# Substitutions in a nanobody designed against a stress-response A/B barrel protein

The target is a stress-response A/B barrel domain-containing protein from Verrucomicrobiota.

Target sequence: MKKYLLLAFTALLSSCATIAPPAKSGTVDHVVMFWQKNPGNQEDRKKITDAMDRLRVIEGVQFLDYGTAVSSDRPVVDDSFDVALLVRFTDVAALHAYEADPRHVKEVKEVLLPLTKKIQVYDFTR

Starting nanobody, numbered sequentially along the chain: QVQLVESGGGLVQAGGSLRLSCAASGSISGALQTGWYRQAPGKQRELVAAILLGSILDYADSVKGRFTLSRDNAKNTVYLQMNSLKPEDTAVYYCNVYDGDDYWGQGTQVTVSS

A model of the two together, with the target as the first chain:
């Protein structure tokens, strides 16, 4: 009878947290806060975020993501918006090309404007 | 409440030009949409040109390359420069502002003779 010595190798799978590299100098972040016509409406929010997902295809969009407000008791925190959008571009010229792109105009006319009461825009560079 | 007053309409020969003005009683710089609609007799009101979200220019296909929309925020005024006018452009032109509520002007008549 051959006795096989089973060496159990316990592999510890360590997941390393990845740190995203800092945005390159000269990039532009385009931040838009949306207030819905029907505040908190989940179906309208989905239509808005689906439109934002479709905007990722536009040339010059390096990064696009969105989310909802984090509730806060702090007076300095404005948590009154329904959806926040962040879009990153290589420079100001890329931002302007995105704004003028027919696909962007279509989403604004057909989805964003009909469902939106107010917006606030913040553009910043590094 | 914003009041809108259109001016600059009139009678013009085909191929001519007109500039429409819309004076607002208050600030329009924060409006989500600012622009011009038109209505010919027996037709539905249609969009001609708009500034969307303060910066995006949108034109009806029938007026692209001929009409230019602009805004002077200091004067709270919106302009429509209409070049190469055609008889088909004959209509009442209405100024519109949307800021969560819709505001409309009284309209100004544009008549293009052949």
């Amino acid at each position: 009878m051959k006795k096989y010595l089973l060496l159990a190798f316990t592999a510890l799978l360590s997941s390393c947290a990845t740190i995203a590299p800092p945005a390159k100098s000269g990039t532009v972040d385009h931040v838009v806060m949306f207030w819905q016509k029907n505040p908190g409406n989940q179906e309208d929010r989905k239509k808005i975020t689906d439109a934002m997902d479709r905007l990722r295809v536009i040339e010059g969009v390096q990064f696009l993501d969105y989310g909802t407000a984090v509730s806060s008791d702090r007076p300095v925190v404005d948590d009154s918006f329904d959806v926040a959008l962040l879009v990153r571009f290589t420079d100001v010229a890329a931002l302007h090309a995105y704004e003028a792109d027919p696909r962007h105009v279509k989403e604004v006319k057909e989805v964003l404007l009909p469902l939106t009461k107010k917006i606030q825009v913040y553009d910043f560079t590094r | 409440q914003v009041q809108l007053v259109e001016s600059g309409g009139g009678l013009v020969q085909a191929g001519g030009s007109l500039r429409l003005s819309c004076a607002a009683s208050g600030s329009i710089s924060g409006a989500l949409q600012t622009g011009w609609y038109r209505q010919a007799p027996g037709k539905q009101r249609e969009l001609v040109a708009a500034i969307l979200l303060g910066s995006i220019l949108d034109y009806a296909d029938s007026v692209k390359g001929r009409f230019t929309l602009s805004r002077d925020n200091a004067k709270n005024t919106v302009y429509l420069q209409m070049n190469s006018l055609k008889p088909e452009d004959t209509a009442v032109y209405y100024c519109n502002v949307y800021d969560g509520d819709d505001y409309w002007g009284q309209g100004t008549q544009v008549t293009v003779s052949s």

All structures and changes in binding described here are computed predictions, not measurements.

## Trial 1: L32V

The predicted binding outlook for L32V is negative. In CDR1 of the binder, Leu32 rests against the target's strand residues Lys117, Lys118 and Ile119. Valine picks up Leu113 and Thr116 but loses Ile119, and binder Tyr98 loses its hydrogen bond to the Thr116 backbone. The shorter side chain probably lacks the reach this site needs. The starting design remains the current lead.

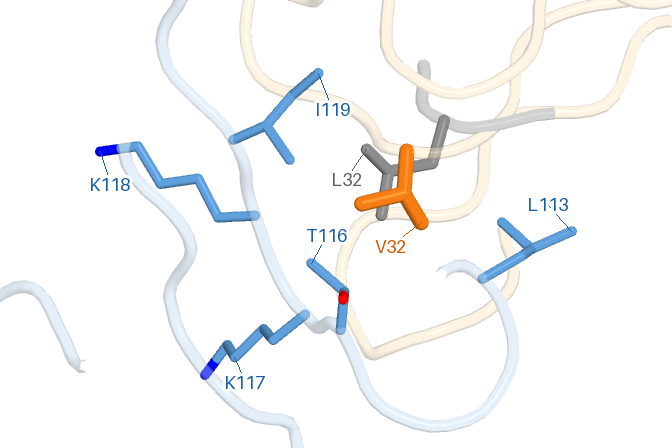
L32V, with the old side chain in gray, the new one in orange, and target Leu113 and Thr116 to Ile119 in blue. These views use one predicted model apiece and draw its polar contacts as dashes; only those that persist from model to model count as bonds in the text.

## Trial 2: Y98T/G100F

The variant assessed here is Y98T/G100F, and its predicted binding is far weaker than the current lead's. In CDR3, Tyr98 lies against target Lys37 and hydrogen-bonds to both that residue and the Thr116 backbone. Thr98 makes no lasting contact, presumably because it is too short. Phe100 meets target Lys117, which glycine only grazes, but the pair is still discarded.

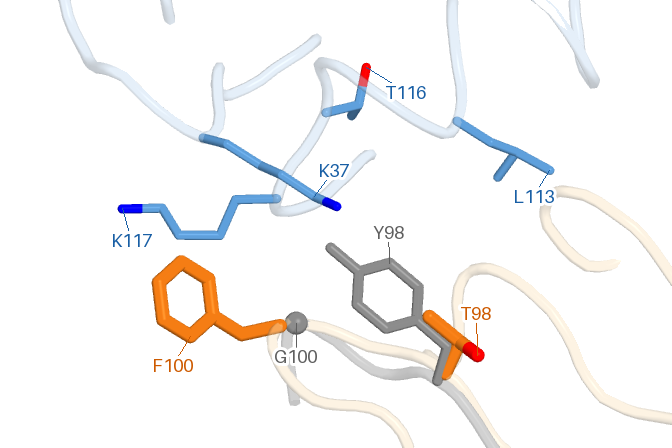
Y98T/G100F beside target Lys37, Leu113, Thr116 and Lys117.

## Trial 3: L52N/Y98R

Consider L52N/Y98R. Relative to the current lead, predicted affinity is lowered. In CDR2, Leu52 contacts target Val108, Lys109 and Leu113, whereas polar asparagine keeps only Leu113. Arg98 trades the tyrosine's contacts for a hydrogen bond to the Leu113 backbone and brings positive charge near target Lys37. Lost packing and charge repulsion may both contribute, and neither substitution is kept.

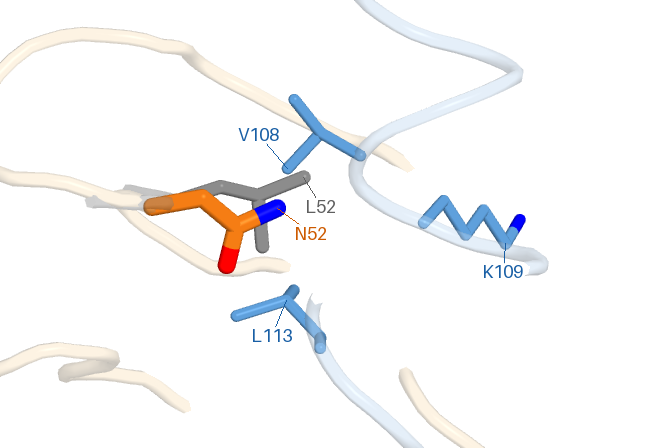
L52N beside target Val108, Lys109 and Leu113.

## Trial 4: D99L/D102E

For D99L/D102E, the computed binding outlook is about neutral. In CDR3, Asp99 only brushes target Lys117, and Leu99 has no consistent partner. Neither acid at position 102 engages the target in this pose, which may explain why so little changes. Binder Leu32 adds a contact with target Thr116, but the current lead stands.

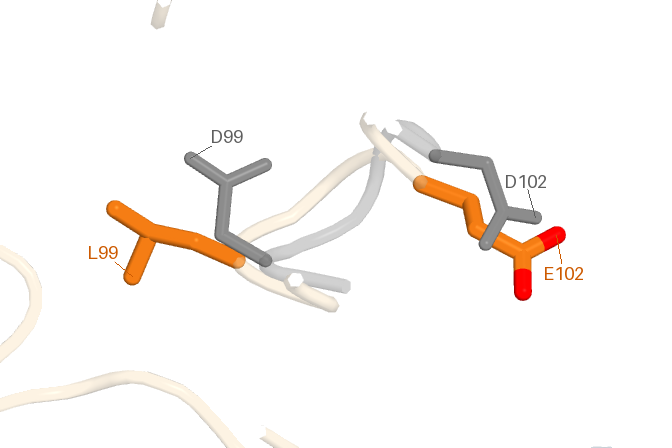
D99L/D102E, with no target residue near enough to be drawn.

## Trial 5: L32Y

Here the variant is L32Y, and its modelled binding is stronger than that of the current lead. Tyr32 keeps the leucine's contacts with target Lys118 and Ile119, exchanges Lys117 for Leu113, and hydrogen-bonds to the Ile119 backbone. A ring tipped with a hydroxyl seems to suit a site offering both nonpolar side chains and an accessible backbone. Elsewhere, binder Asp101 gains a salt bridge to target Lys117, while binder Leu52 and Leu53 lose some packing. This variant becomes the current lead.

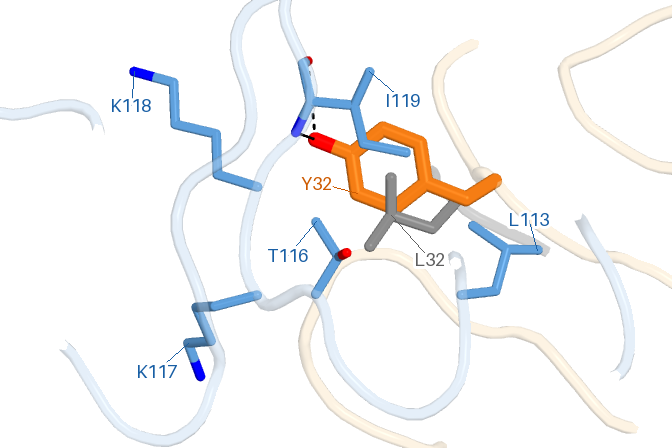
L32Y beside target Leu113 and Thr116 to Ile119.

## Trial 6: L53I/I56S

Consider L53I/I56S, which greatly lowers predicted affinity relative to the current lead. Both positions lie in CDR2. Ile53 preserves the leucine's contact with target Val108, but where Ile56 sits against target Glu99 and Val105, serine scarcely reaches Val105. The binder shifts, and its Tyr32 loses the hydrogen bond to Ile119. Lost nonpolar bulk at 56 is a plausible cause, though altered branching at 53 may also matter. Both are dropped.

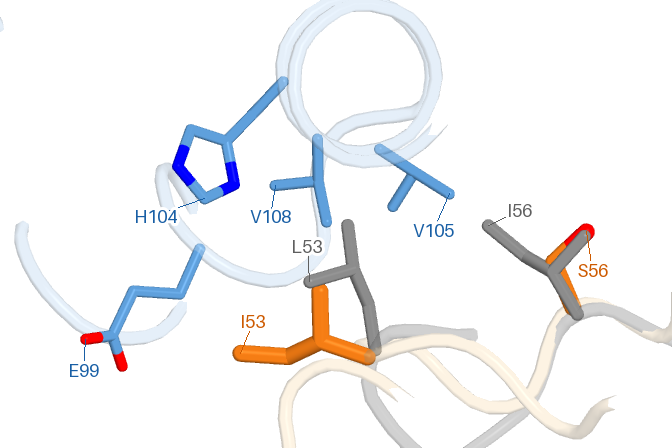
L53I/I56S near target Glu99, His104, Val105 and Val108, with the old binder overlaid on the new pose.

## Trial 7: L52S

The predicted binding outlook for L52S is strongly negative. In the current lead, Leu52 only skims target Val105, Val108, Lys109 and Leu113, yet with serine the binder cannot be placed reliably. Such light contacts do not explain so large a loss, although leucine may shield this largely nonpolar patch as a small polar residue cannot. The current lead is unchanged.

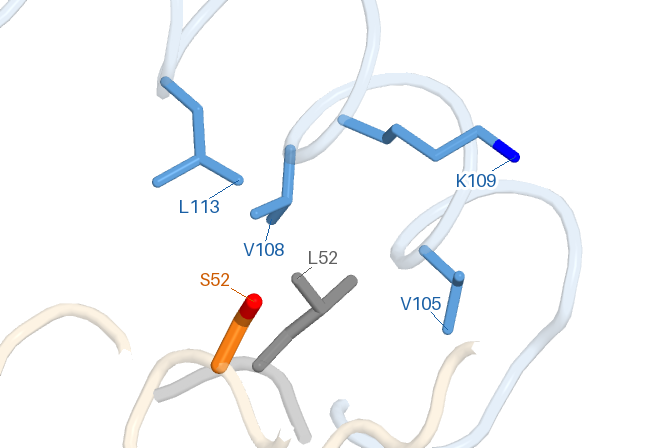
L52S with target Val105, Val108, Lys109 and Leu113.

## Trial 8: D58N/Y98F

The D58N/Y98F variant is assessed next, and its computed binding is far weaker than the current lead's. Asp58 in CDR2 touches target Val105 and forms a salt bridge with Lys109. Asparagine removes that charge, while Phe98 lacks the hydroxyl available for bonding to target Lys37 and Thr116. No dependable pose emerges, so either loss, or both, could be responsible. The pair is set aside.

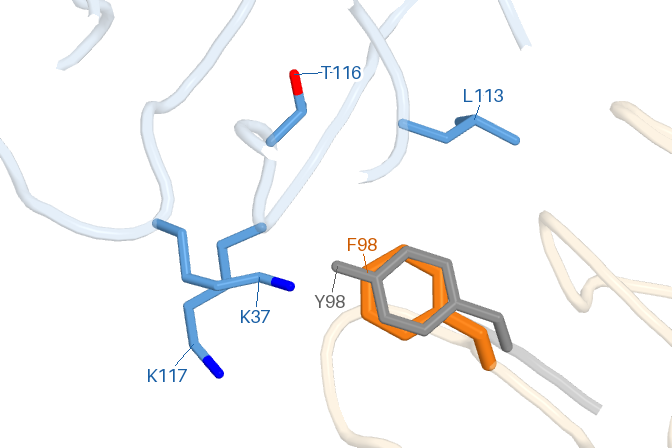
Y98F with target Lys37, Leu113, Thr116 and Lys117.

## Trial 9: Y98V/D99S

Take Y98V/D99S. Against the current lead, expected affinity falls sharply. Val98 retains none of the tyrosine's contacts, and Ser99, like aspartate, only grazes target Lys117. The backbone of binder Gly100 gains a hydrogen bond to target Lys37, but Asp101 loses its salt bridge. The pair is rejected, and the result again suggests that a short side chain at 98 cannot span the gap.

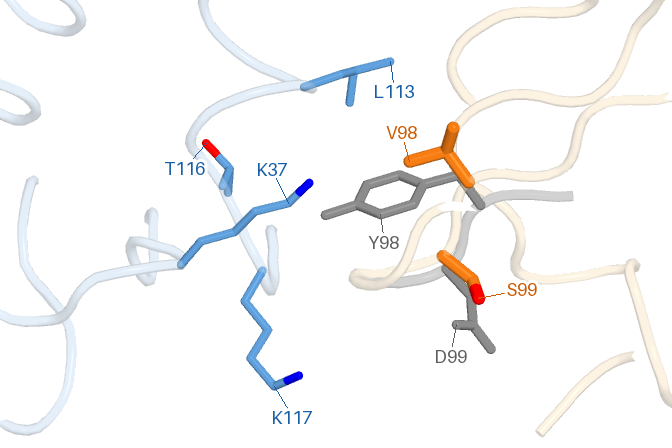
Y98V/D99S beside target Lys37, Leu113, Thr116 and Lys117.

## Trial 10: L52R/Y98F

For L52R/Y98F, the modelled binding outlook is strongly negative. Arginine puts a positive charge where leucine lies near target Lys109 and its nonpolar neighbours, and phenylalanine cannot make the side-chain hydrogen bonds of Tyr98. Both are plausible liabilities, but the variant has no trustworthy pose in which to examine them. The current lead stays.

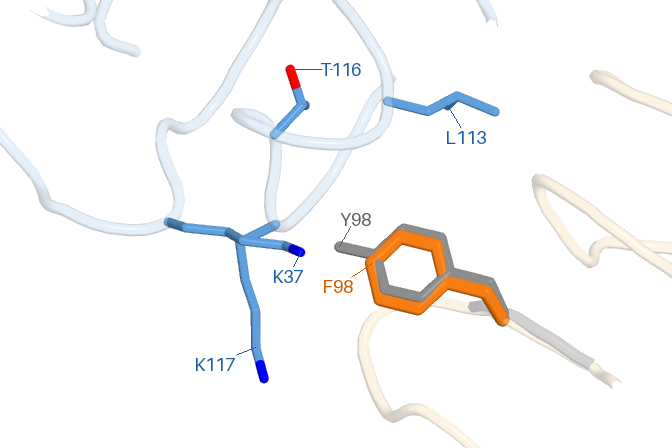
Y98F near target Lys37, Leu113, Thr116 and Lys117, with the variant overlaid on the earlier design's pose.

## Trial 11: L52Y/D102E

The variant in question is L52Y/D102E, and its predicted binding is stronger than the current lead's. Tyr52 settles against target Val105, Val108, Lys109 and Leu113, all of which leucine only skims. Binder Asp58 loses its packing against Lys109 but keeps the salt bridge, and position 102 still has no stable partner. Better coverage of the helical surface by the broad ring is the likelier explanation, although L52Y is not tested alone. Both substitutions enter the current lead.

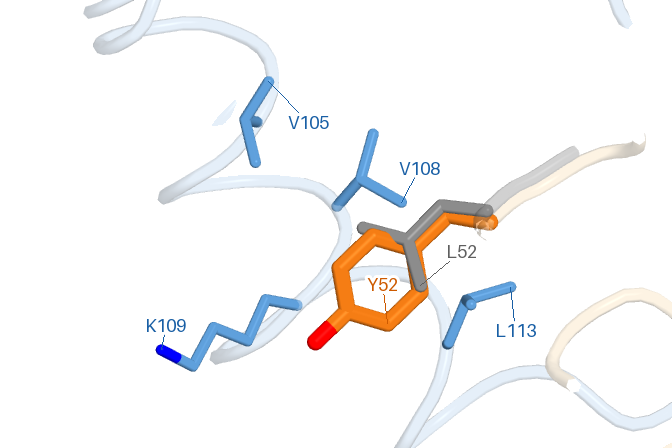
L52Y beside target Val105, Val108, Lys109 and Leu113.

## Trial 12: Y32S/D58Y

Consider Y32S/D58Y. Compared with the current lead, computed affinity is much lower. Serine removes the ring with which Tyr32 contacts target Leu113, Lys118 and Ile119, and Tyr58 cannot form the aspartate's salt bridge to Lys109. The binder's placement becomes uncertain, and the two effects cannot be separated. Neither substitution is carried forward.

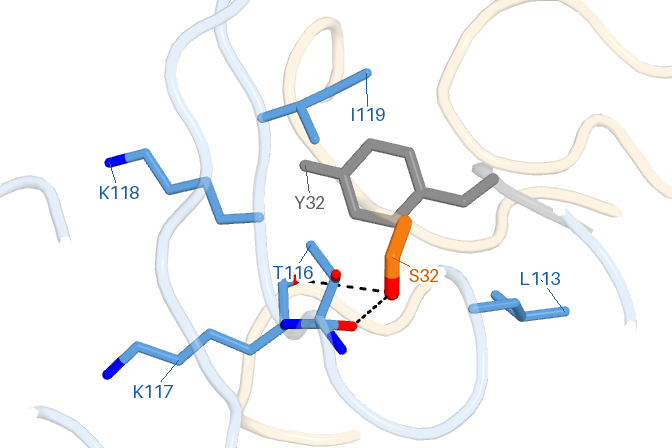
Y32S with target Leu113 and Thr116 to Ile119.

## Trial 13: D101E

The predicted binding outlook for D101E is negative. Asp101 in CDR3 forms a salt bridge with target Lys117, whereas glutamate, one methylene longer, lies against Lys118. The binder moves and gains some contacts with target Val108 and Leu113, but its Tyr32 loses Lys118 and the Ile119 hydrogen bond, and its Tyr52 loses Val108. Preserving charge is apparently not enough when the geometry changes. Asp101 is retained.

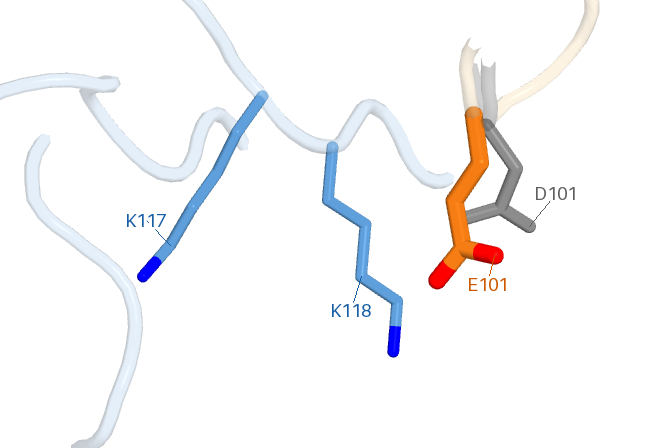
D101E near target Lys117 and Lys118, with the old binder overlaid on the new pose.

## Trial 14: Q33R/D99L

Here the variant is Q33R/D99L, and its expected binding is stronger than the current lead's. In CDR1, Arg33 lies against target Leu113, which glutamine hardly reaches, perhaps using the nonpolar stem of its longer side chain. Leu99 gives up the aspartate's faint contact with target Lys117.

The pose also changes. Binder Tyr98 gains contact with Leu113 and a hydrogen bond to Thr116. Binder Tyr32 gains Val108 but loses Lys118 and its hydrogen bond to Ile119, and Tyr52 leaves Val105. The benefit may come from this wider rearrangement and cannot be assigned to either substitution alone. Both join the current lead.

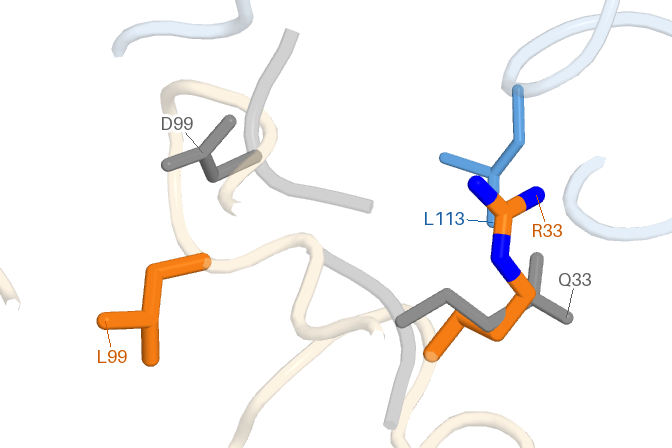
Q33R/D99L with target Leu113.

## Trial 15: Y52I

Take Y52I. Relative to the current lead, modelled affinity is lowered. Tyr52 now rests on target Lys109 and Leu113, whereas isoleucine only brushes Val105 and Lys109. Binder Tyr32 also loses target Val108. Hydrophobicity alone seems unable to replace the reach and flat face of the ring, so Tyr52 stays.

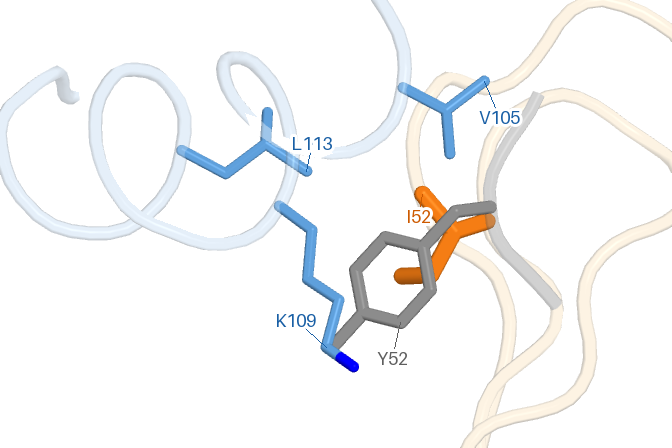
Y52I beside target Val105, Lys109 and Leu113.

## Trial 16: Y32L/Y98K

For Y32L/Y98K, the computed binding outlook is strongly negative. Leu32 keeps target Leu113 and Ile119 but exchanges Val108 for Thr116. In the current lead, Tyr98 contacts target Leu113, Thr116, Lys117 and Ile119 and hydrogen-bonds to Thr116 and Lys118. Lysine forfeits all of this and sits near target Lys37, where repulsion is likely. As the binder shifts, CDR2 gains some packing, but Arg33, Gly100 and Asp101 lose contacts. The pair is not adopted.

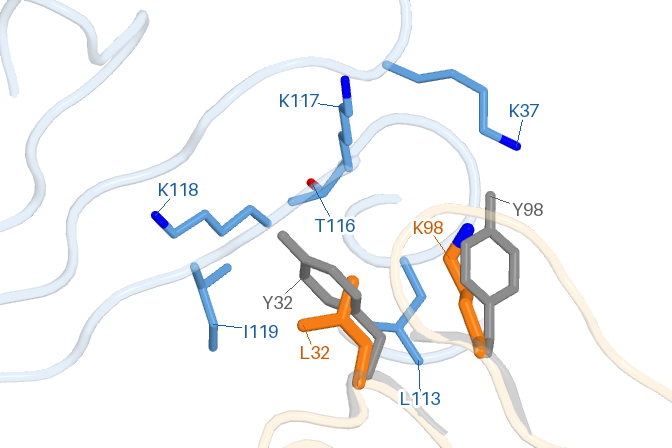
Y32L/Y98K near target Lys37, Leu113 and Thr116 to Ile119, with the old binder overlaid on the new pose.

## What the target wants from a binder

The best design comes from trial 14, carries L32Y/Q33R/L52Y/D99L/D102E, and has a confidently modelled interface. It is predicted to bind far more strongly than the starting nanobody.

Final sequence: QVQLVESGGGLVQAGGSLRLSCAASGSISGAYRTGWYRQAPGKQRELVAAIYLGSILDYADSVKGRFTLSRDNAKNTVYLQMNSLKPEDTAVYYCNVYLGDEYWGQGTQVTVSS

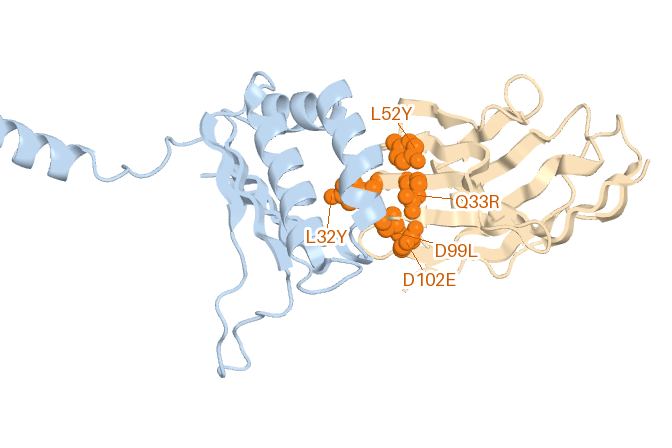
The final complex, with the target in pale blue, the binder in pale orange and the substituted side chains as orange spheres.

The predictions favor tyrosines at binder positions 32, 52 and 98, gathered with Arg33 around target Leu113. Tyr32 spans target Val108 and Ile119, and Tyr52 covers Lys109. Tyr98 combines packing with hydrogen bonds to the Thr116 side chain and the Thr116 and Lys118 backbones. Every variant replacing it fares worse, although each carries a second substitution.

Around this core, the favored design keeps nonpolar Leu53 and Ile56 against target Val105, Gly100 in a backbone hydrogen bond with Ile119, and Asp101 against Lys118. Acidic side chains complement the target's lysines: Asp58 pairs with Lys109 and, in the final pose, Glu102 with Lys37.

The predictions disfavor smaller side chains at the three tyrosine positions and a longer acid at 101. On the less direct evidence of paired substitutions, they also argue against a small polar residue at 56, loss of the charge at 58, and positive charge at 52 or 98, close to the target's lysines.